The starting design is an antibody Fv whose heavy chain (HC) and light chain (LC) both rest against the ATP synthase epsilon chain of a Deltaproteobacteria bacterium. Every structure and binding outcome here is a computer prediction, not a measurement.

Target: MKIEIVTPYQNIASDEAEEIYAVGPKGEFGVLPGHAHYVTPLAIGRLYYKKGGKRHAFVVEGGFLEVFEEKALVMADHVERAEELDAAKSRQELDKLEKQLGQGNLEAEQYEQLQRHRLKEQARLQAASEL

Starting design: VH: DVQLQESGPSLVKPSQTLSLTCSVTGDSISLGSWSWIRKFPGNRLEYMGYVKSSGSTNYNPSLKSRISITRDTSKNQYYLDLNSVTTEDTATYYCANSGGVYWGQGTLVTVSA VL: DIVLTQSPATLSVTPGNSVSLSCRASQSVILLVHWYQQKSHESPRLLIKYASMLQSGIPSRFRGRGRGTRFRLSINSVETEDFGMYFCQQSYSLPPTFGGGTKLEIK

Here is the predicted structure of the unmutated complex.
Amino acid sequence: MKIEIVTPYQNIASDEAEEIYAVGPKGEFGVLPGHAHYVTPLAIGRLYYKKGGKRHAFVVEGGFLEVFEEKALVMADHVERAEELDAAKSRQELDKLEKQLGQGNLEAEQYEQLQRHRLKEQARLQAASEL
Amino acid sequence: DVQLQESGPSLVKPSQTLSLTCSVTGDSISLGSWSWIRKFPGNRLEYMGYVKSSGSTNYNPSLKSRISITRDTSKNQYYLDLNSVTTEDTATYYCANSGGVYWGQGTLVTVSA
Amino acid sequence: DIVLTQSPATLSVTPGNSVSLSCRASQSVILLVHWYQQKSHESPRLLIKYASMLQSGIPSRFRGRGRGTRFRLSINSVETEDFGMYFCQQSYSLPPTFGGGTKLEIK
Repeated sequence: MKIEIVTPYQNIASDEAEEIYAVGPKGEFGVLPGHAHYVTPLAIGRLYYKKGGKRHAFVVEGGFLEVFEEKALVMADHVERAEELDAAKSRQELDKLEKQLGQGNLEAEQYEQLQRHRLKEQARLQAASEL
Repeated sequence: DVQLQESGPSLVKPSQTLSLTCSVTGDSISLGSWSWIRKFPGNRLEYMGYVKSSGSTNYNPSLKSRISITRDTSKNQYYLDLNSVTTEDTATYYCANSGGVYWGQGTLVTVSA
Repeated sequence: DIVLTQSPATLSVTPGNSVSLSCRASQSVILLVHWYQQKSHESPRLLIKYASMLQSGIPSRFRGRGRGTRFRLSINSVETEDFGMYFCQQSYSLPPTFGGGTKLEIK
């Protein structure tokens, strides 16, 4: 099946995919060829697809996946390719964020911002491990 | 809540470099992509370029070697430099996130002798 | 560059009536068209992304549709706060481009 990954400012990828995996509201899920038409929101997380025994990984934020007629369209606010990630920096940032979150006297808005940042850095580490 | 604010001079002389700063609060600029857009007199919008979370950039070909977008992640700011300006660069300049959800208030820059 | 042609240039409407704004692309952009509203002395406001996805906080009277080269923004029962400029923008090809706009004004 074909996959396209897009943002409001750029077409990120257009390729052939044997299997597609992403994170939805209920956790990680997979899409295989022959699936019925559907649309699902995506959580902040790793998206990857398999082609020729290789995994092609991305970090996705603020998006939806549409599957229709053997095409998967990933529409997101922000997408990062695994090849552009720095796992060491993300590990350092994640450690710092978990320390801040554990200190326990954050206002709700501050907590939500740090949680979103933590989820992004976790996704970056997961995606970078696919290289 | 994410907020963007443009700052810089409101008047620039022809042939000089137009330099603007976008200050971002409520999100880290290292986690997203950030754009510059301008609106000319007569309501024409032009997308100028963006900087990705990786630090790499993408520019409108019409602005080629005149444009530079940079950032300072420690200050949570990103910048526009537009070289060799003419009166045709007079516009309101906006910073925005790549999703187009958050925009600065805009700053009018006039290019005049 | 992909050219987006918006029509009409100006649309006069009495509040309570419905309108439809057109955006035509010079080549297929699949569904990569986004709609912005801009009122005088304000920044653009994203209404709809990906042709039909209504943004959070935007009233349900706004609706987008289209795929390929033809796109429409509909406003059901126009309210006085809806008057202003409307722009479509494509993100299929670099550089992203905007249409020339439609001015929605009171009749």

Numbering runs sequentially along each chain, and residues without HC or LC belong to the target. Both chains gather around the loop carrying P8 and Y9. The LC also covers a strand surface including V6, F64, L73 and M75, while the HC reaches helical residues such as Q113, H117 and R124. This design is the first running best.

Q: In your opinion, does HC G26L push predicted affinity up or down?

A: Down. The glycine's backbone hydrogen-bonds to Q113. Leucine instead leans on E109 and makes a backbone bond to R116, while three LC residues lose contact with P8. A side chain here may disturb how the whole Fv sits.

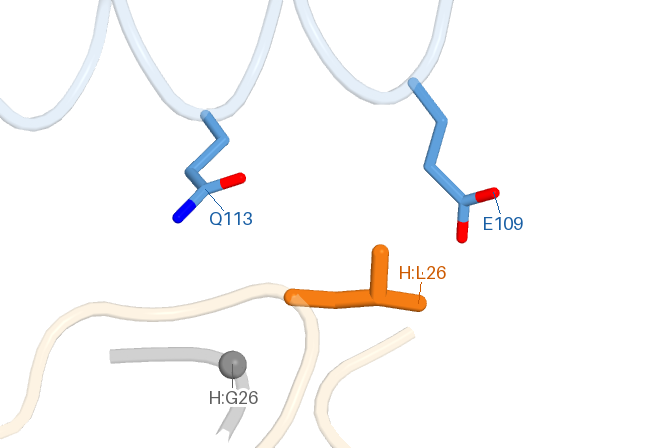
HC G26L near E109 and Q113, with the old side chain gray, the new one orange and target residues blue. These views use one predicted model apiece and draw its polar contacts as dashes; some don't hold up in repeat predictions, and the text doesn't count them.

Q: How should HC S98E rank against the running best in predicted binding?

A: Below it. Serine lies against Y9, whereas glutamate hydrogen-bonds to T7. The pose shifts, and HC contacts with E109 and H117 disappear. A long, charged side chain probably fits poorly beside the Y9 ring.

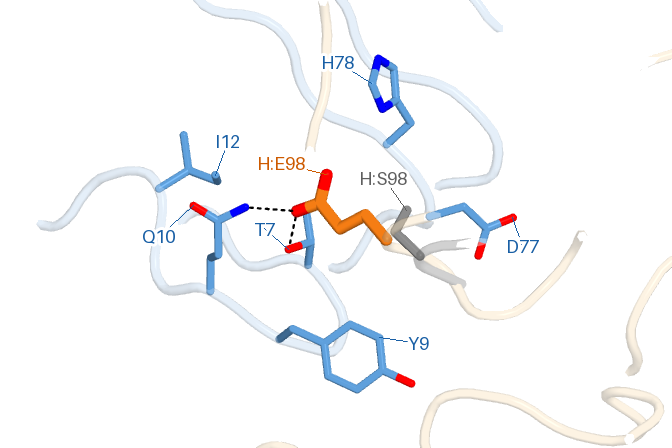
HC S98E with T7, Y9 and Q10.

Q: Does HC S53Y + HC S54P + LC Y50V sacrifice predicted binding strength?

A: No, strength is roughly preserved. HC Y53 replaces a hydrogen bond to E80 with broad contact across E80, E84, L85 and R124, while HC P54 makes no steady contact. LC V50 gives up the tyrosine's reach to V6, T7, P8 and A76, touching only F64 and M75. The pose shifts, and gains may offset losses.

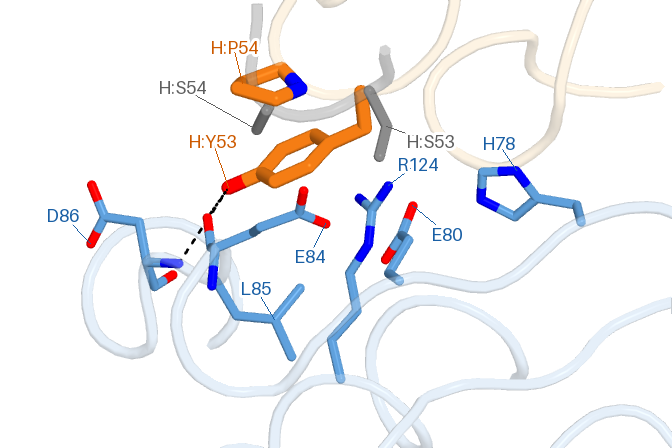
HC S53Y + HC S54P with E80, E84, L85 and R124.

Q: Say we engineer in HC S54D + HC G99Y. Predicted gain, loss, or no real change?

A: No real change. HC Y99 meets P8 and D77, where glycine only grazed the loop. However, HC D54 finds no steady partner and the salt bridge from HC K52 to E84 goes, perhaps because aspartate brings a like charge near E84.

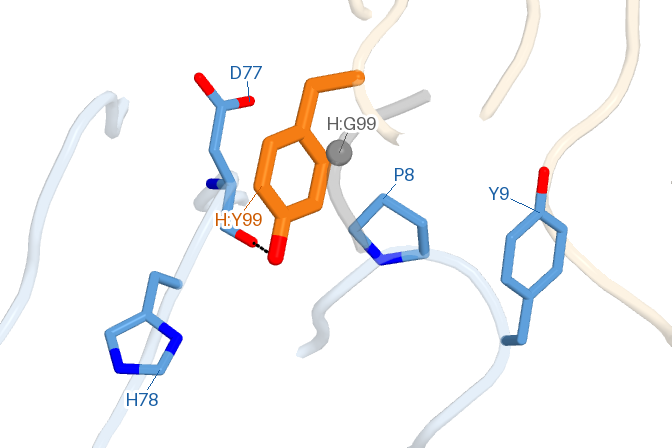
HC G99Y with P8, Y9 and D77.

Q: Would you expect HC G99S to loosen the modelled hold?

A: No, it tightens it. Serine also reaches P8 and D77, and HC S33 settles against Y9, although HC Y47 leaves that ring and LC R67 loses its salt bridge to E66. A small side chain seems enough to fill the space glycine left. This becomes the running best.

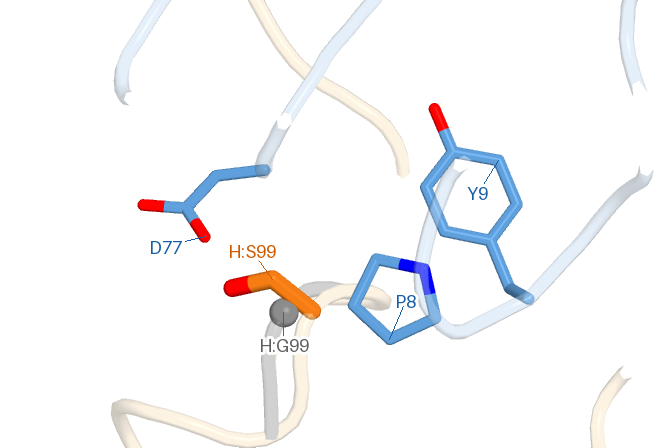
HC G99S with P8, Y9 and D77.

Q: Which way do you think HC S98A moves predicted affinity?

A: Up. Alanine keeps serine's contact with Y9, and hydrogen bonding to H78 passes from HC L31 to HC S33. Taken with the glutamate mutant, this suggests that a small, nonpolar group suits the spot beside the ring. The mutation is kept.

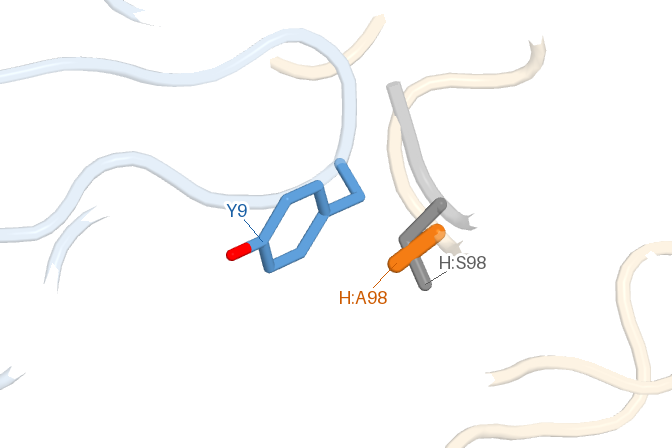
HC S98A beside Y9.

Q: Where should HC G32S + LC L94Q rank against the running best in predicted binding?

A: Above it. HC position 32 only brushes H78, before and after. LC Q94 hydrogen-bonds to the Y9 backbone, where leucine had no steady contact. That bond is a plausible cause, but neither mutation is tested alone. Both carry forward.

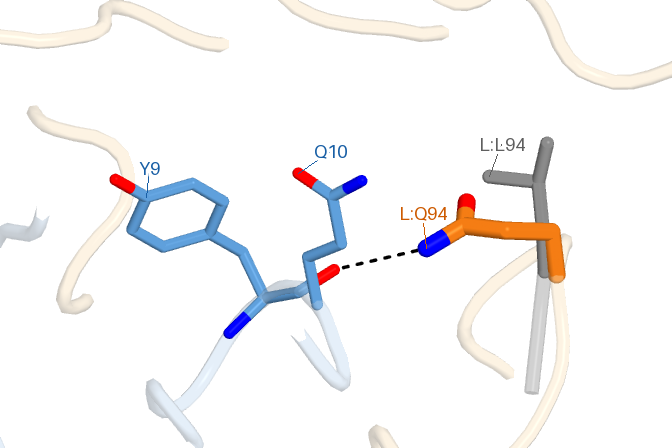
LC L94Q with Y9 and Q10.

Q: Does HC L31Q + HC S99M cost predicted binding strength?

A: Yes, a great deal. HC L31 lies against H117 and K120 and bonds to K120 through its backbone. Glutamine trades this for a hydrogen bond to R124, and HC S30 loses its own bond to that residue. HC M99 still touches P8 and D77. Lost nonpolar contact with the helix may be responsible, though methionine's bulk could contribute.

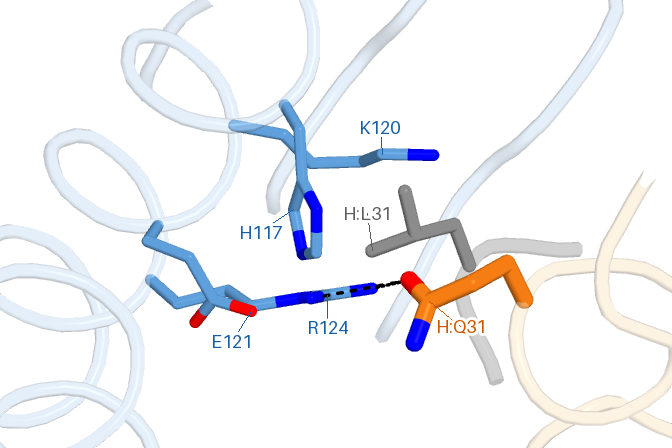
HC L31Q with H117, K120 and R124.

Q: Suppose we introduce HC S30A + HC S53I. Is the prediction gain, loss, or no real change?

A: A large loss. HC position 30 loses its backbone bond to R124, and isoleucine touches E80 but cannot hydrogen-bond to it as serine did. The bonds from HC S33 to H78 also go. This polar patch seems to need partners, although tyrosine at HC 53 was tolerated in another combination.

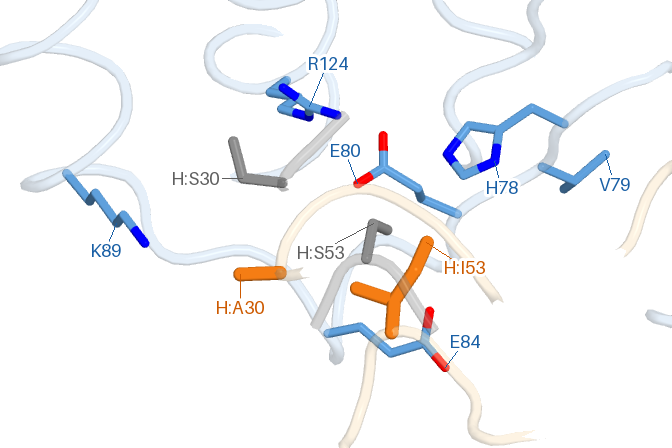
HC S53I + HC S30A with E80, K89 and R124.

Q: Would LC L31K + LC L32A + LC S91G loosen the predicted hold?

A: No, it tightens it. LC K31 keeps leucine's contact with L73, touches M75 and forms a salt bridge with E66, as suits a hydrocarbon stem with a charged tip. LC A32 gives up V6. LC G91 replaces serine's bond to T7 with backbone-to-backbone bonds to P8 and Q10, perhaps because glycine allows a closer approach. The credit cannot be divided, and all three join the running best.

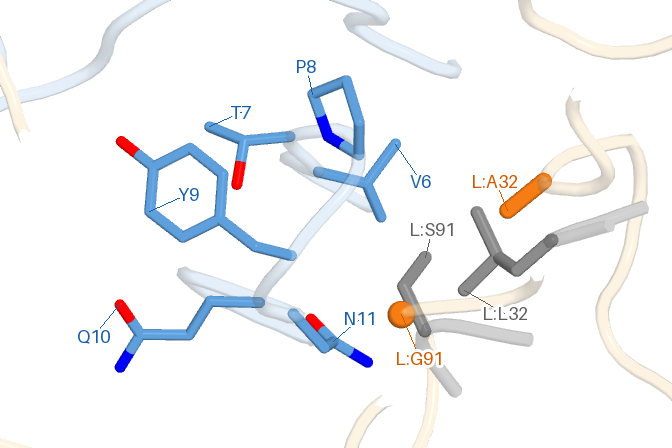
LC S91G + LC L32A with V6, T7, P8 and Q10.

Q: What is your view of HC L31N + HC S33R: predicted affinity up or down?

A: Down, sharply. HC N31 still meets H117 and K120 but loses the backbone bond to H78. HC R33 bonds to Q10, abandoning serine's contact and hydrogen bond with Y9. HC links to R116, R124 and P8 also vanish. Arginine may be too large here, though this is also another polar replacement for HC L31.

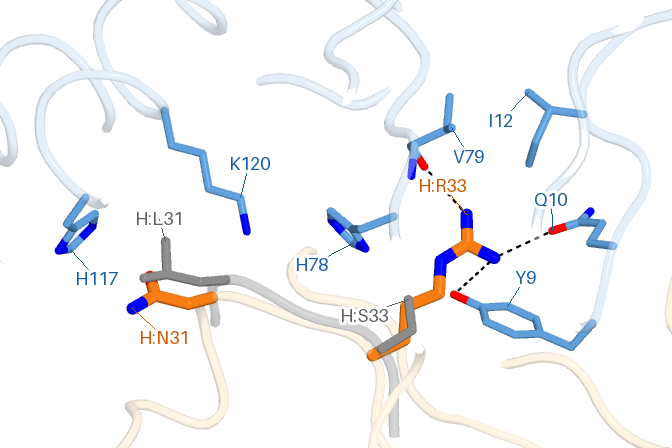
HC L31N + HC S33R with Y9, Q10, H78 and H117.

Q: How should HC S33E + HC Y50F + LC Y92R rank against the running best in modelled binding?

A: Below it. HC E33 moves from Y9 to H78, and HC F50 from Y9 to Q10. LC R92 forms a salt bridge with E4, but tyrosine already hydrogen-bonded there while also covering V6 and N11. The new charge pair apparently cannot repay the combined losses.

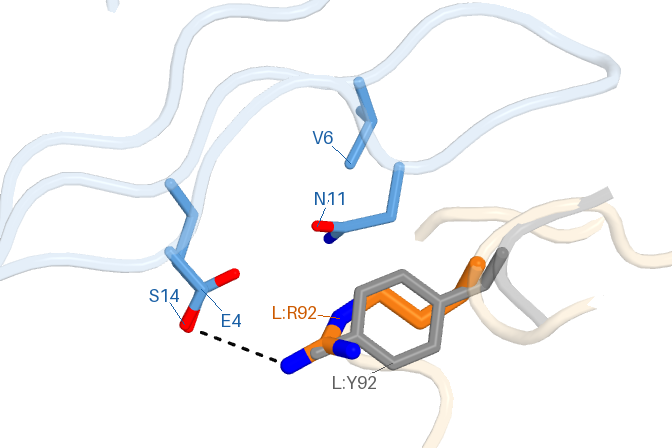
LC Y92R with E4, V6 and N11.

Q: Does LC H34M sacrifice any predicted strength?

A: No, strength is about the same. Methionine rests against P8 as histidine did, suggesting that filling the space matters more than the ring's chemistry. The running best keeps histidine.

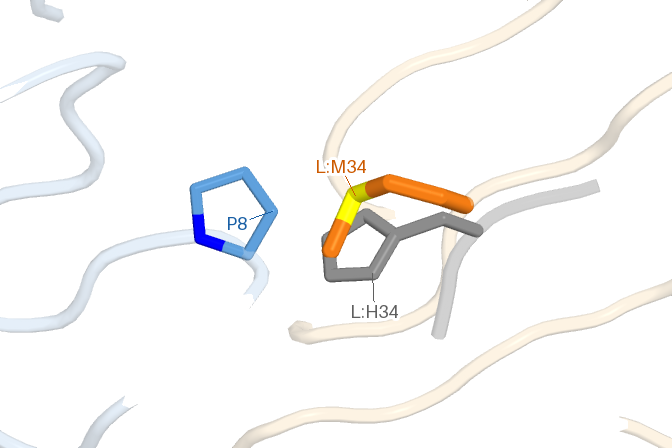
LC H34M beside P8.

Q: Say we build HC S54V + LC K49R + LC G91L. Computed gain, loss, or no real change?

A: A large loss. HC V54 makes fuller contact with E84, and LC R49 keeps the D77 salt bridge while adding a bond to the G62 backbone. LC L91 touches P8 but forfeits glycine's backbone bonds to P8 and Q10, and HC bonds to Y9, H78 and Q113 go too. Crowding at LC 91 is the likeliest cause, though it is not isolated.

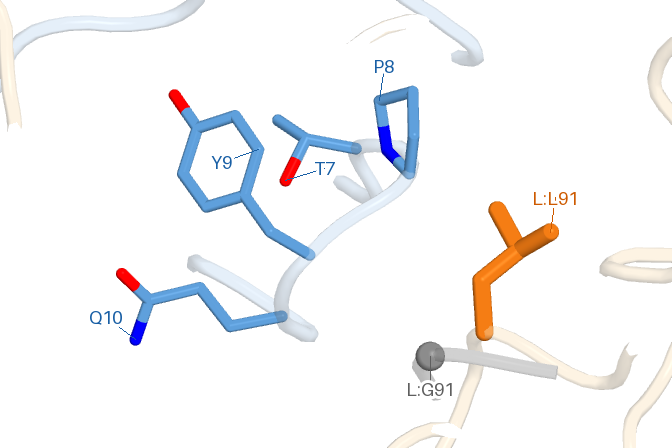
LC G91L with P8, Y9 and Q10.

Q: Would you expect HC Y50W to loosen the computed hold?

A: No, the hold is essentially unchanged. Tryptophan keeps the contact with Y9, bonds to its backbone and reaches Q10. The contacts do not explain why these additions bring no benefit. Tyrosine stays.

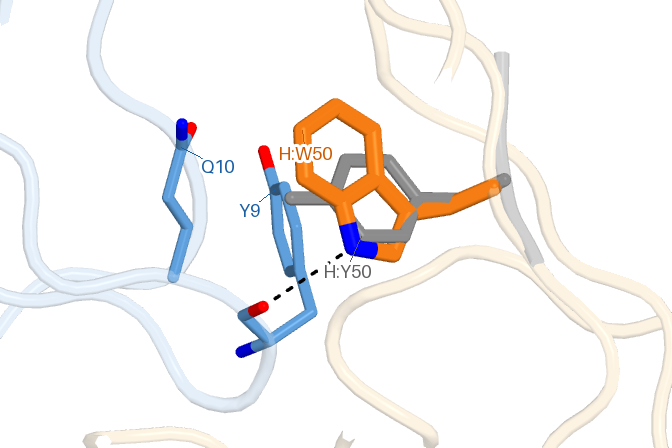
HC Y50W with Y9 and Q10.

Q: Would you say HC S32K pushes predicted affinity up or down?

A: Neither, it seems. Serine only skims H78, whereas lysine forms a salt bridge with E61. Meanwhile HC D27 loses its salt bridge to R116, so one charge pair may simply replace another. Serine stays.

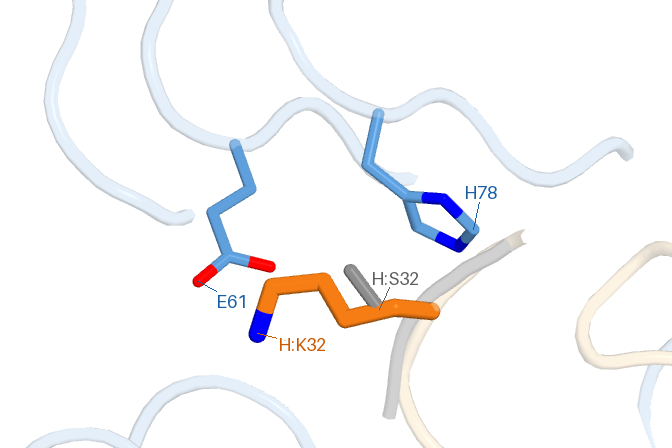
HC S32K with E61 and H78.

The overall best combines HC G32S + HC S98A + HC G99S + LC L31K + LC L32A + LC S91G + LC L94Q. It is predicted to bind far better than the start, with a confidently modelled interface.

Final design: VH: DVQLQESGPSLVKPSQTLSLTCSVTGDSISLSSWSWIRKFPGNRLEYMGYVKSSGSTNYNPSLKSRISITRDTSKNQYYLDLNSVTTEDTATYYCANASGVYWGQGTLVTVSA VL: DIVLTQSPATLSVTPGNSVSLSCRASQSVIKAVHWYQQKSHESPRLLIKYASMLQSGIPSRFRGRGRGTRFRLSINSVETEDFGMYFCQQGYSQPPTFGGGTKLEIK

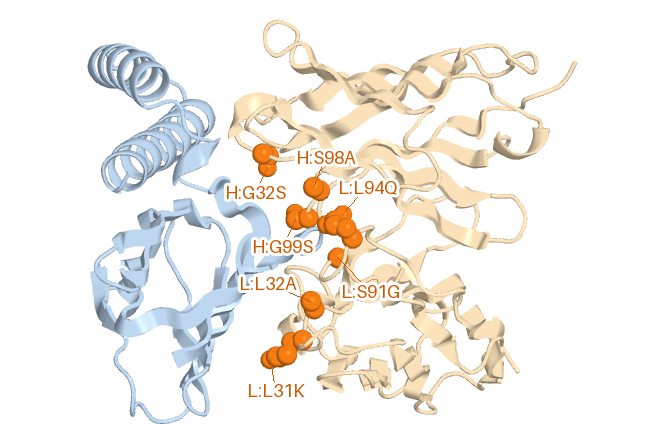
The final complex, with the target pale blue, the binder pale orange and side chains that differ from the start as orange spheres.

So what does this target want? Around P8, Y9 and Q10, the predictions favor a close fit by small residues: alanine at HC 98, serine at HC 33 and HC 99, and glycine at LC 91, with LC Q94 bonding to the loop's backbone. HC 50 accepts tyrosine or tryptophan, and LC 34 histidine or methionine.

On the strands, the favored design spreads LC Y50 and LC Y92 across the surface around V6, places LC M53 against F64 and M75, and pairs LC K31, LC R67 and LC K49 with the acidic E66 and D77. It meets the helices through HC G26, HC D27, HC S30 and the nonpolar HC L31, while HC K52 and HC S53 answer E84 and E80.

The predictions argue against leucine at HC 26 and glutamate at HC 98. From combined mutants, they also caution against charge at HC 33, polar replacements at HC 31, bulk at LC 91, and replacing HC S30 and HC S53 together with nonpolar residues. An extra salt bridge or hydrogen bond does not by itself assure a predicted gain.